Fitting a nanobody to a helical face of a DUF892 family protein

This site on a DUF892 family protein from Nocardioides posed a problem of mixed chemistry. Its helices displayed methionine, leucine and isoleucine among polar and charged residues, so a binder had to cover greasy patches without stranding their polar neighbours. The structures and the effects of the edits all came from computation, and nothing was measured.

Target sequence: MPEDIDDEFARRLREVTASVAGLDEEEALQLLEIRLKQVQINGQARHRLSLARARGTLALALGNRAEPDMIASLETMVSTIEESGPPEAVSWDSQSVDPDSPAYDPELAANQAELLECHHQNAVAILRLIAQISVSGDEPELVATLERFLDHDLDAISELEAR

Starting nanobody: QVQLQESGGGLVQAGGSLRLSCAASGRIPDIYAMGWYRQAPGKERELVATIFDGYYRNYADSVRGRFTIARDNAKNTVYLQMNSLNPEDTAVYYCNAIDDFFYEGKIDLYWGQGTQVTVSS

Predicted starting complex, target first:
């Protein structure tokens, strides 16, 4: 049977405790603080992925001129995610995603890789749509809207690759 | 490809309840979002509820608090629990699904054939 959220919390706590075994007290406390912050950051990383997927889907729907009901639904999905997420981004450092670091968090590294891939795929899909629409030459407002979506993905890629 | 099969529609008295089901088969787990739309005679199709990314839910204002959408990922099935039904809920209810958008730069949309819900006064 799948574990509930209390079981997931217990699993994460055991992983944190194991990660400090064998360290002196100061090292253990520093790593524990990092690990506890990383639990929060992983939830935020999943939120960013959800938002990137919803925005990508909305951009595709706009570029393909989906029915107004679908556009409105997707706009509401984006707003729902924006309103549900943590109020601020929590940055992580390169040590959390460096497999040679004692602060390494493989779940965070996987989440960052998935988020980066999502933004890359959004950017490719949006560029393809802009190219298709630009051949007809008739939709400057739609192209401008898609360029704004593209700018969000390119900014995110730059941020994630600088880390 | 995704195929959608609705069930659970029927005739119910005002104030009653129904539970609609929509089973998805095919390319699983490629489904990003599932939801329900409805169309009453002579009206445009309208959104009822969606569930996406395994957690987020959205409801039309006319059904909020009365309808609940849920998804069973193991069965790849979405449910719409419809409580406190009134005659204005009478419509054909359609399940839909949105496939993963990023593979070909296209949105893939799948619709069921619909199930009739009739609420008598």
């Amino acid at each position: 049977m799948p574990e509930d959220i209390d079981d997931e919390f217990a699993r994460r706590l055991r992983e944190v405790t194991a990660s400090v075994a064998g360290l002196d007290e100061e090292e253990a406390l520093q790593l524990l603080e990092i690990r506890l912050k990383q639990v929060q950051i992983n939830g935020q990383a999943r939120h960013r992925l959800s938002l990137a997927r919803a925005r990508g889907t909305l951009a595709l729907a706009l570029g393909n001129r989906a029915e107004p009901d679908m556009i409105a639904s997707l706009e509401t999905m984006v707003s729902t995610i924006e309103e549900s997420g943590p109020p601020e981004a929590v940055s992580w450092d390169s040590q959390s995603v460096d497999p040679d670091s004692p602060a390494y968090d493989p779940e965070l590294a996987a989440n960052q890789a998935e988020l980066l891939e999502c933004h890359h795929q959004n950017a490719v899909a949006i560029l393809r749509l802009i190219a298709q629409i630009s051949v007809s030459g008739d939709e400057p407002e739609l192209v401008a809207t898609l360029e704004r979506f593209l700018d969000h993905d390119l900014d995110a890629i730059s941020e994630l690759e600088a880390r | 490809q995704v195929q959608l099969q609705e069930s659970g529609g029927g005739l119910v008295q005002a104030g009653g309840s129904l539970r609609l089901s929509c089973a998805a088969s095919g390319r699983i787990p490629d489904i990003y979002a599932m939801g329900w739309y409805r169309q009453a005679p002579g009206k445009e199709r309208e959104l009822v509820a969606t569930i996406f990314d395994g957690y987020y839910r959205n409801y039309a204002d006319s059904v909020r608090g009365r309808f609940t959408i849920a998804r069973d990922n193991a069965k790849n099935t979405v449910y719409l629990q419809m409580n406190s039904l009134n005659p204005e809920d009478t419509a054909v209810y359609y399940c839909n699904a949105i496939d993963d958008f990023f593979y070909e730069g296209k949105i893939d949309l799948y619709w069921g054939q619909g199930t009739q819900v009739t609420v008598s006064s």

Numbering ran sequentially along each chain, with no antibody scheme, and residues below are the nanobody's unless marked as the target's. At the start, CDR2 lay against target Ser50, Met77 and Ile81, CDR1 met target Arg53, and CDR3 reached target Leu60, Met70 and Gln121. Each mutant was built on and compared with the baseline, the best design up to that point.

Mutant 1. Lys106→Met, in CDR3, left predicted binding about the same and was not kept. Both side chains only grazed target Leu60 and Asn64, which suggested that charge mattered little at this edge.

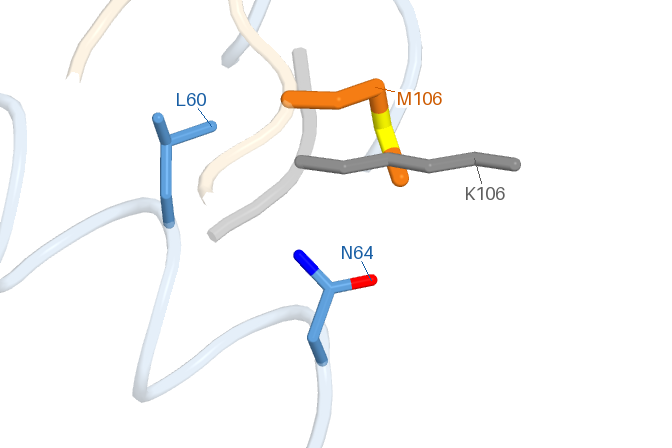
Lys106→Met beside target Leu60 and Asn64, with the old side chain gray, the new one orange and target residues blue. Here and below, any dashes link polar atoms that lie close in one sampled model; only those that persist from model to model count as bonds in the text.

Mutant 2. Tyr32→Leu/Asp53→Asn/Tyr56→Gln/Phe101→Leu came out far behind in the prediction. Tyr32 had rested on target Arg53, Asp53 had hydrogen-bonded to target Ser50, and Tyr56 had covered target Ser50, Thr80, Ile81 and Ser84, while Phe101 had lacked a steady partner. The mutant could not be placed reliably, and no single edit could be blamed.

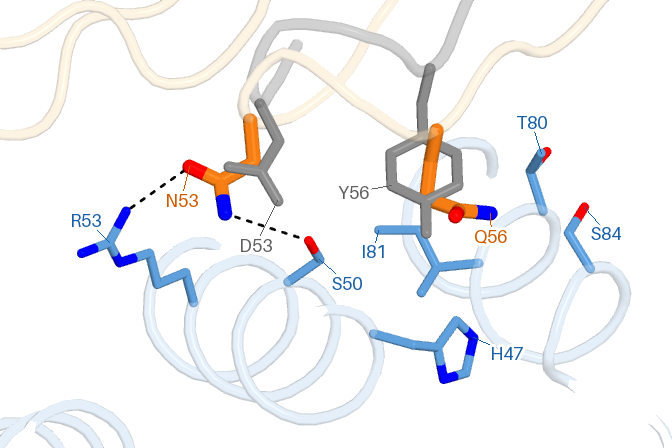
Tyr56→Gln/Asp53→Asn near target Ser50, Arg53 and Ile81.

Mutant 3. Ala33→Phe, in CDR1, gave a far better predicted binder and became the baseline. Alanine had scarcely reached target Met77, whereas the ring lay against both target Leu74 and Met77, probably filling vacant hydrophobic space. Nearby, Asp53 replaced Asp100 as the salt-bridge partner of target Arg53.

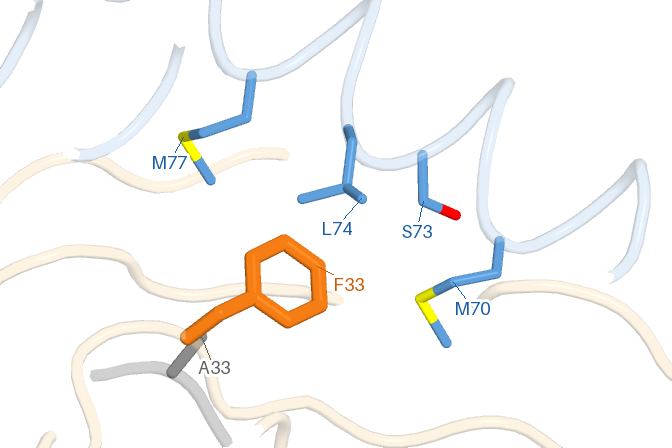
Ala33→Phe among target Met70, Ser73, Leu74 and Met77.

Mutant 4. With Phe52→Leu/Tyr56→Val/Tyr103→Arg/Glu104→Asp, the modelled interaction got much weaker. In CDR2, leucine kept target Ala54 and Met77 but gave up Ser50, Arg53 and Ile81, and valine held only target Ile81. In CDR3, Arg103 hydrogen-bonded to target Asn122. Losing two CDR2 rings was a plausible cause, though the four edits could not be separated here.

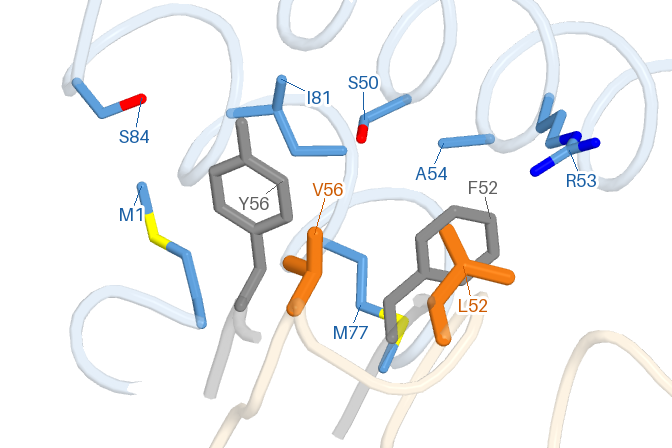
Phe52→Leu/Tyr56→Val facing target Ala54, Met77 and Ile81.

Mutant 5. Tyr56→Ser was far inferior by the score. Tyrosine had spanned target His47, Ser50, Ile81 and Ser84, and of these serine retained only Ile81. Framework Arg45 also lost its salt bridges to target Glu67 and Asp69. A hydroxyl without the ring apparently could not bridge the two helices.

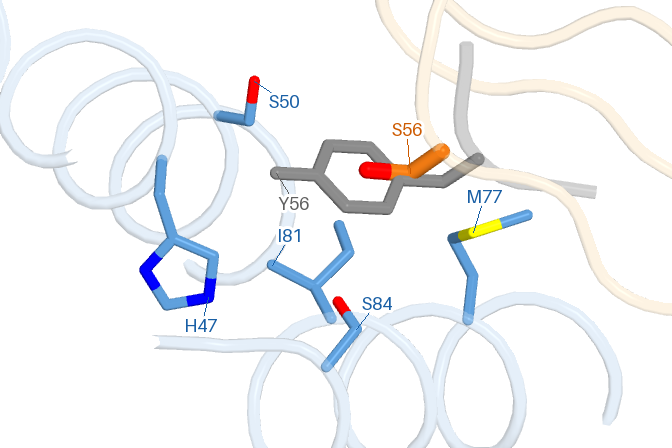
Tyr56→Ser with target His47, Ser50, Ile81 and Ser84.

Mutant 6. Tyr56→Val made predicted binding much weaker. Valine found target Met77 and Ile81 but left target His47, Ser50 and Ser84 uncovered. Hydrophobic character alone seemed insufficient without the reach of tyrosine.

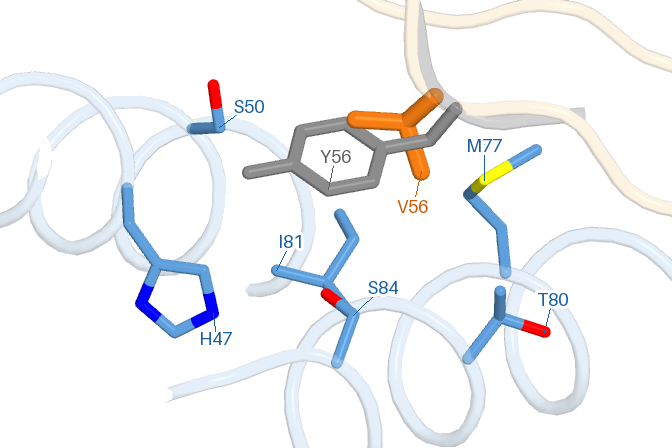
Tyr56→Val near target His47, Met77 and Ile81.

Mutant 7. Asn58→Ile, in CDR2, came out behind in the prediction. Asparagine had hydrogen-bonded to target Thr80, while isoleucine leaned on target Thr76 and Met77 instead. The added nonpolar contact probably did not repay the lost polar one.

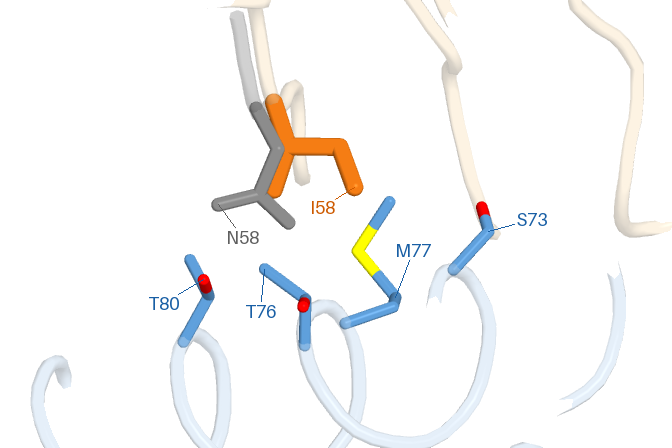
Asn58→Ile beside target Thr76, Met77 and Thr80.

Mutant 8. Asp53→Tyr, also in CDR2, produced a poorer predicted binder. Aspartate had made a hydrogen bond to target Ser50 and a salt bridge to target Arg53. Tyrosine lay against that arginine and hydrogen-bonded to it, but a neutral ring seemed an incomplete substitute for a negative charge.

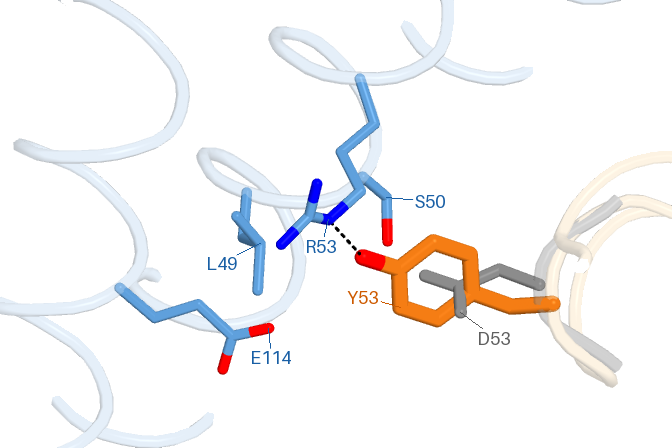
Asp53→Tyr with target Leu49, Ser50, Arg53 and Glu114.

Mutant 9. After Phe52→Ile, the modelled interaction was far weaker. Phenylalanine had joined target Ser50, Arg53 and Ala54 on one helix to target Met77 and Ile81 on another. Isoleucine touched only the second helix, the nanobody shifted, and Phe33 lost target Leu74. The flat ring therefore appeared to help seat the whole binder.

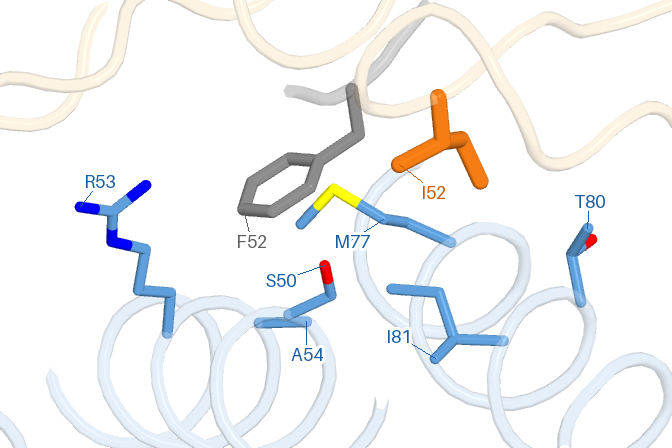
Phe52→Ile among target Arg53, Ala54, Met77 and Ile81.

Mutant 10. Tyr56→Leu fell far behind in the prediction. No dependable bound arrangement emerged, so there were no new contacts to explain the result. Like serine and valine, leucine failed to stand in for the ring between target His47 and Ile81.

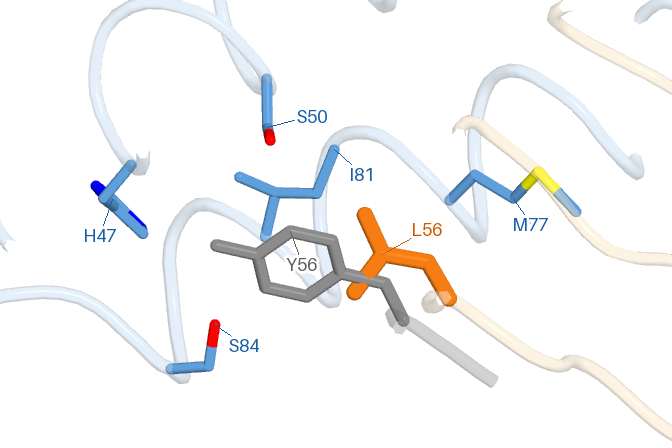
Tyr56→Leu near target His47, Ser50 and Ile81.

Mutant 11. Asp53→Ala was inferior by the score. Alanine merely brushed target Ser50 and could not pair with target Arg53. With both a larger and a smaller neutral residue faring worse, the carboxylate itself looked useful.

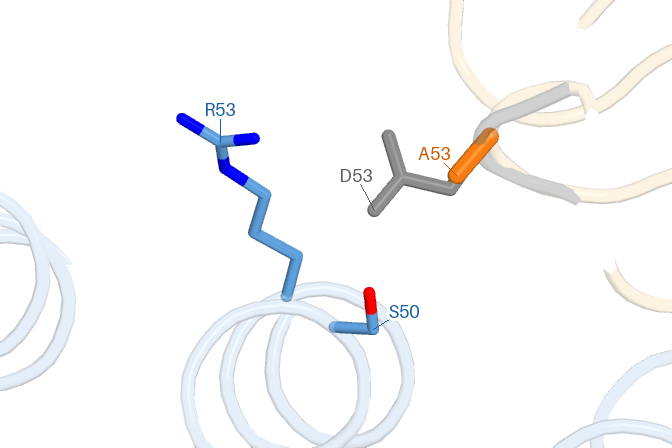
Asp53→Ala beside target Ser50 and Arg53.

Mutant 12. Ile107→Pro, in CDR3, weakened predicted binding. Proline kept target Leu60 and Ala61 and added target Met70, so its own contacts did not explain the decline. Its rigid backbone may have disturbed the loop, since Ile98 lost its packing against target Thr57, as did Asp100 against target Leu60.

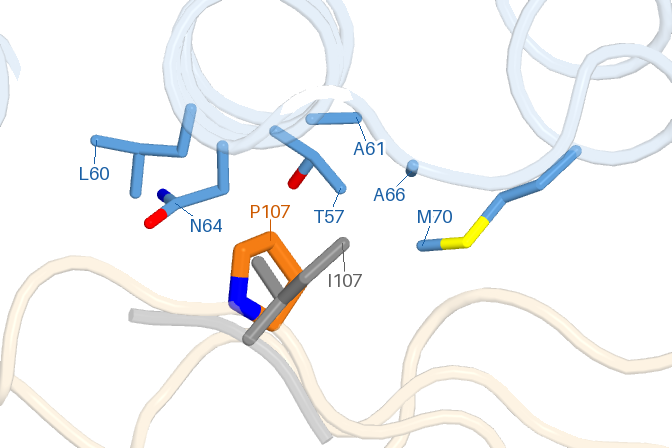
Ile107→Pro with target Leu60, Ala61 and Met70.

Mutant 13. Phe52→Ile/Asp53→Ala/Ile98→Leu/Gly105→Ser was a much poorer predicted binder, with no trustworthy placement on the target. Ile98 had contacted target Thr57, Met70 and Leu74, and Gly105 had made a backbone hydrogen bond to target Asn64. The first two edits had each been costly alone, so little could be concluded about the CDR3 pair.

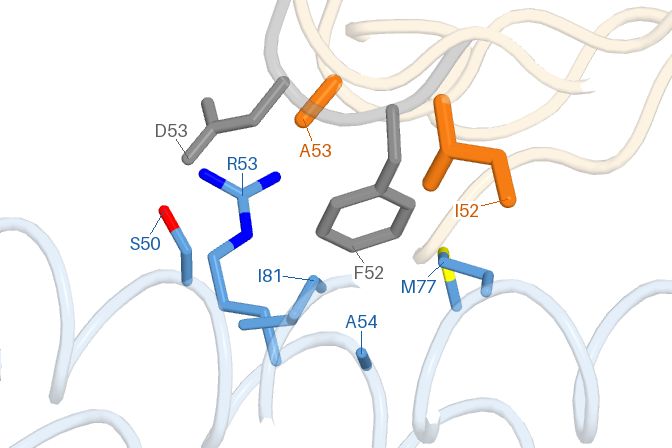
Phe52→Ile/Asp53→Ala facing target Ser50, Arg53 and Met77.

Mutant 14. Asn58→Asp came out about level in the prediction, and the baseline still carried only Ala33→Phe. Aspartate preserved the hydrogen bond to target Thr80 and added one to the backbone of target Met77. Set beside the isoleucine result, this suggested that a small polar group suited the position, charged or not.

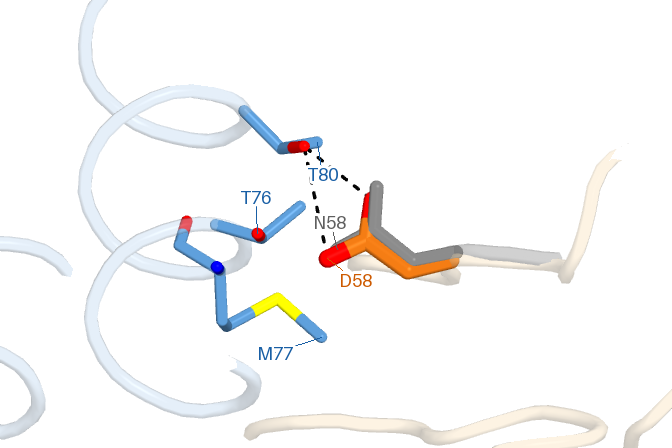
Asn58→Asp beside target Thr76, Met77 and Thr80.

Mutant 15. Phe33→Asn/Tyr55→Ile/Ile98→Phe/Gly105→Ala came out ahead in the prediction, and all four edits entered the baseline. Ala105 kept the backbone hydrogen bond to target Asn64 and gained nonpolar contact with target Ala125 and Leu129. Phe98 covered target Met70 and Leu74 but no longer Thr57, and Asn33 kept target Leu74 but released Met77. Tyr55 had rested on target Ile5, whereas Ile55 hardly met the target. The new methyl may have helped, and the ring at 98 may have offset the one removed at 33, but no edit was tested alone.

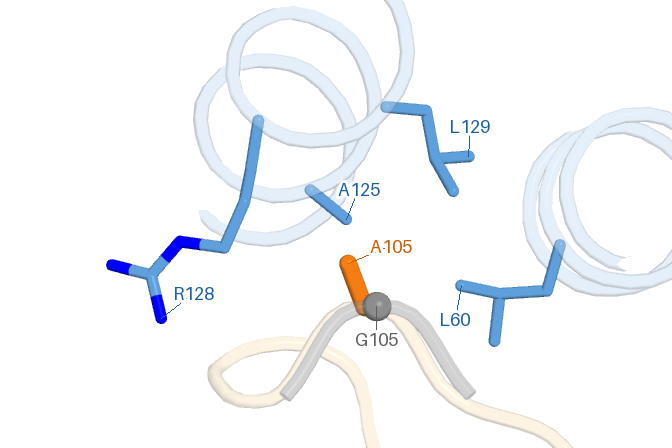
Gly105→Ala with target Leu60, Ala125, Arg128 and Leu129.

Mutant 16. For Phe52→Ile/Tyr56→Trp/Asp100→Val/Tyr103→Ala, predicted binding was far weaker. Ile52 held only target Met77, Val100 lost the hydrogen bond to target Thr57, and Ala103 gave up target Glu117, Gln121 and Val124. Tryptophan kept the partners of Tyr56 and added target Ile5. Phe52→Ile was a likely contributor, given its earlier result, and the value of tryptophan stayed unresolved.

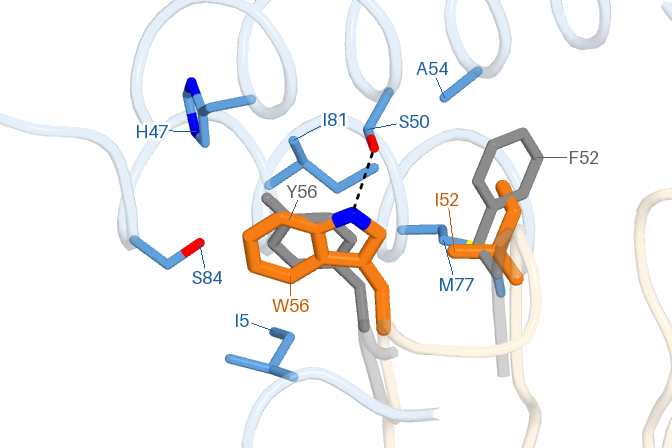
Tyr56→Trp/Phe52→Ile among target Ile5, His47, Ser50, Met77 and Ile81.

Mutant 17. Thr50→Tyr/Phe102→His/Ala105→His/Lys106→Gly proved far inferior by the score. The nanobody moved, and His102 lay on target Arg53, away from target Gly56, Leu60, Gln121 and Ala125, where phenylalanine had sat. The other three new residues made no lasting contact. Added bulk at 50 or 105, or polarity at 102, could have displaced it.

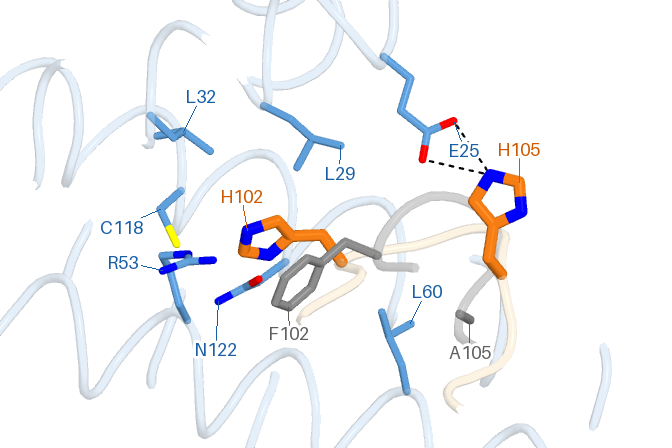
Phe102→His/Ala105→His near target Arg53, Leu60 and Asn122, with the old binder laid onto the new pose.

Mutant 18. Tyr103→Ser, in CDR3, left the modelled interaction essentially unchanged and was not adopted. Tyrosine had hydrogen-bonded to target Glu117, covered target Gln121 and Val124, and made a backbone hydrogen bond to target Arg128. Serine only skimmed that arginine, and the contacts did not explain why so much could be spared.

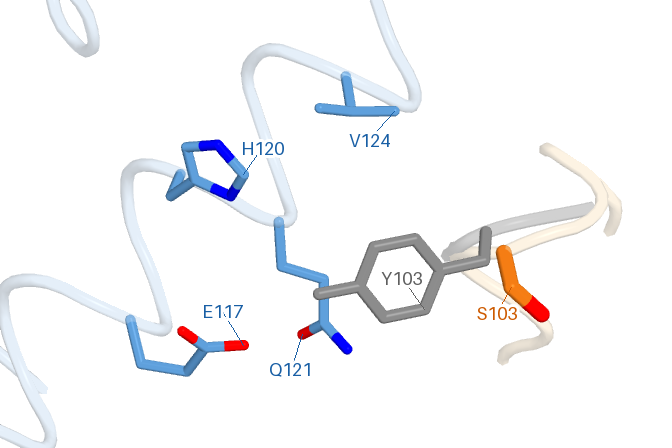
Tyr103→Ser with target Glu117, His120, Gln121 and Val124.

The best design overall was mutant 15, which differed from the start by Ala33→Asn/Tyr55→Ile/Ile98→Phe/Gly105→Ala. It was a far better predicted binder than the starting nanobody, and its interface was modelled with confidence.

Final nanobody: QVQLQESGGGLVQAGGSLRLSCAASGRIPDIYNMGWYRQAPGKERELVATIFDGIYRNYADSVRGRFTIARDNAKNTVYLQMNSLNPEDTAVYYCNAFDDFFYEAKIDLYWGQGTQVTVSS

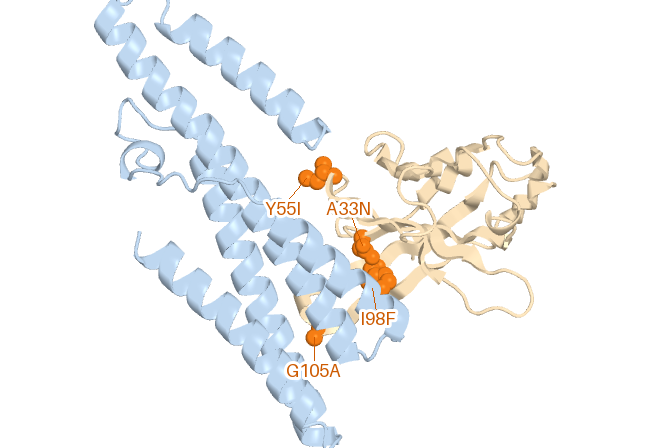
The whole final complex, with the target pale blue, the nanobody pale orange and side chains that differ from the start as orange spheres.

Above all, the predictions favored aromatic rings at nanobody positions 52 and 56, spanning the target helices that carried Ser50 and Ile81. Beside them, they favored an acid at 53 to meet target Arg53, and a small polar residue at 58. Both improved designs set a phenylalanine against target Leu74, from either position 33 or 98, although only the first was tested alone.

In CDR3, the favored design placed Phe102, Ala105 and Ile107 on the nonpolar surface around target Leu60 and Ala125, with the individual worth of the first two unproven. Positions 103 and 106 each tolerated a very different side chain. The predictions argued against aliphatic or small replacements for the CDR2 rings, removal of the charge at 53, isoleucine at 58 and proline at 107.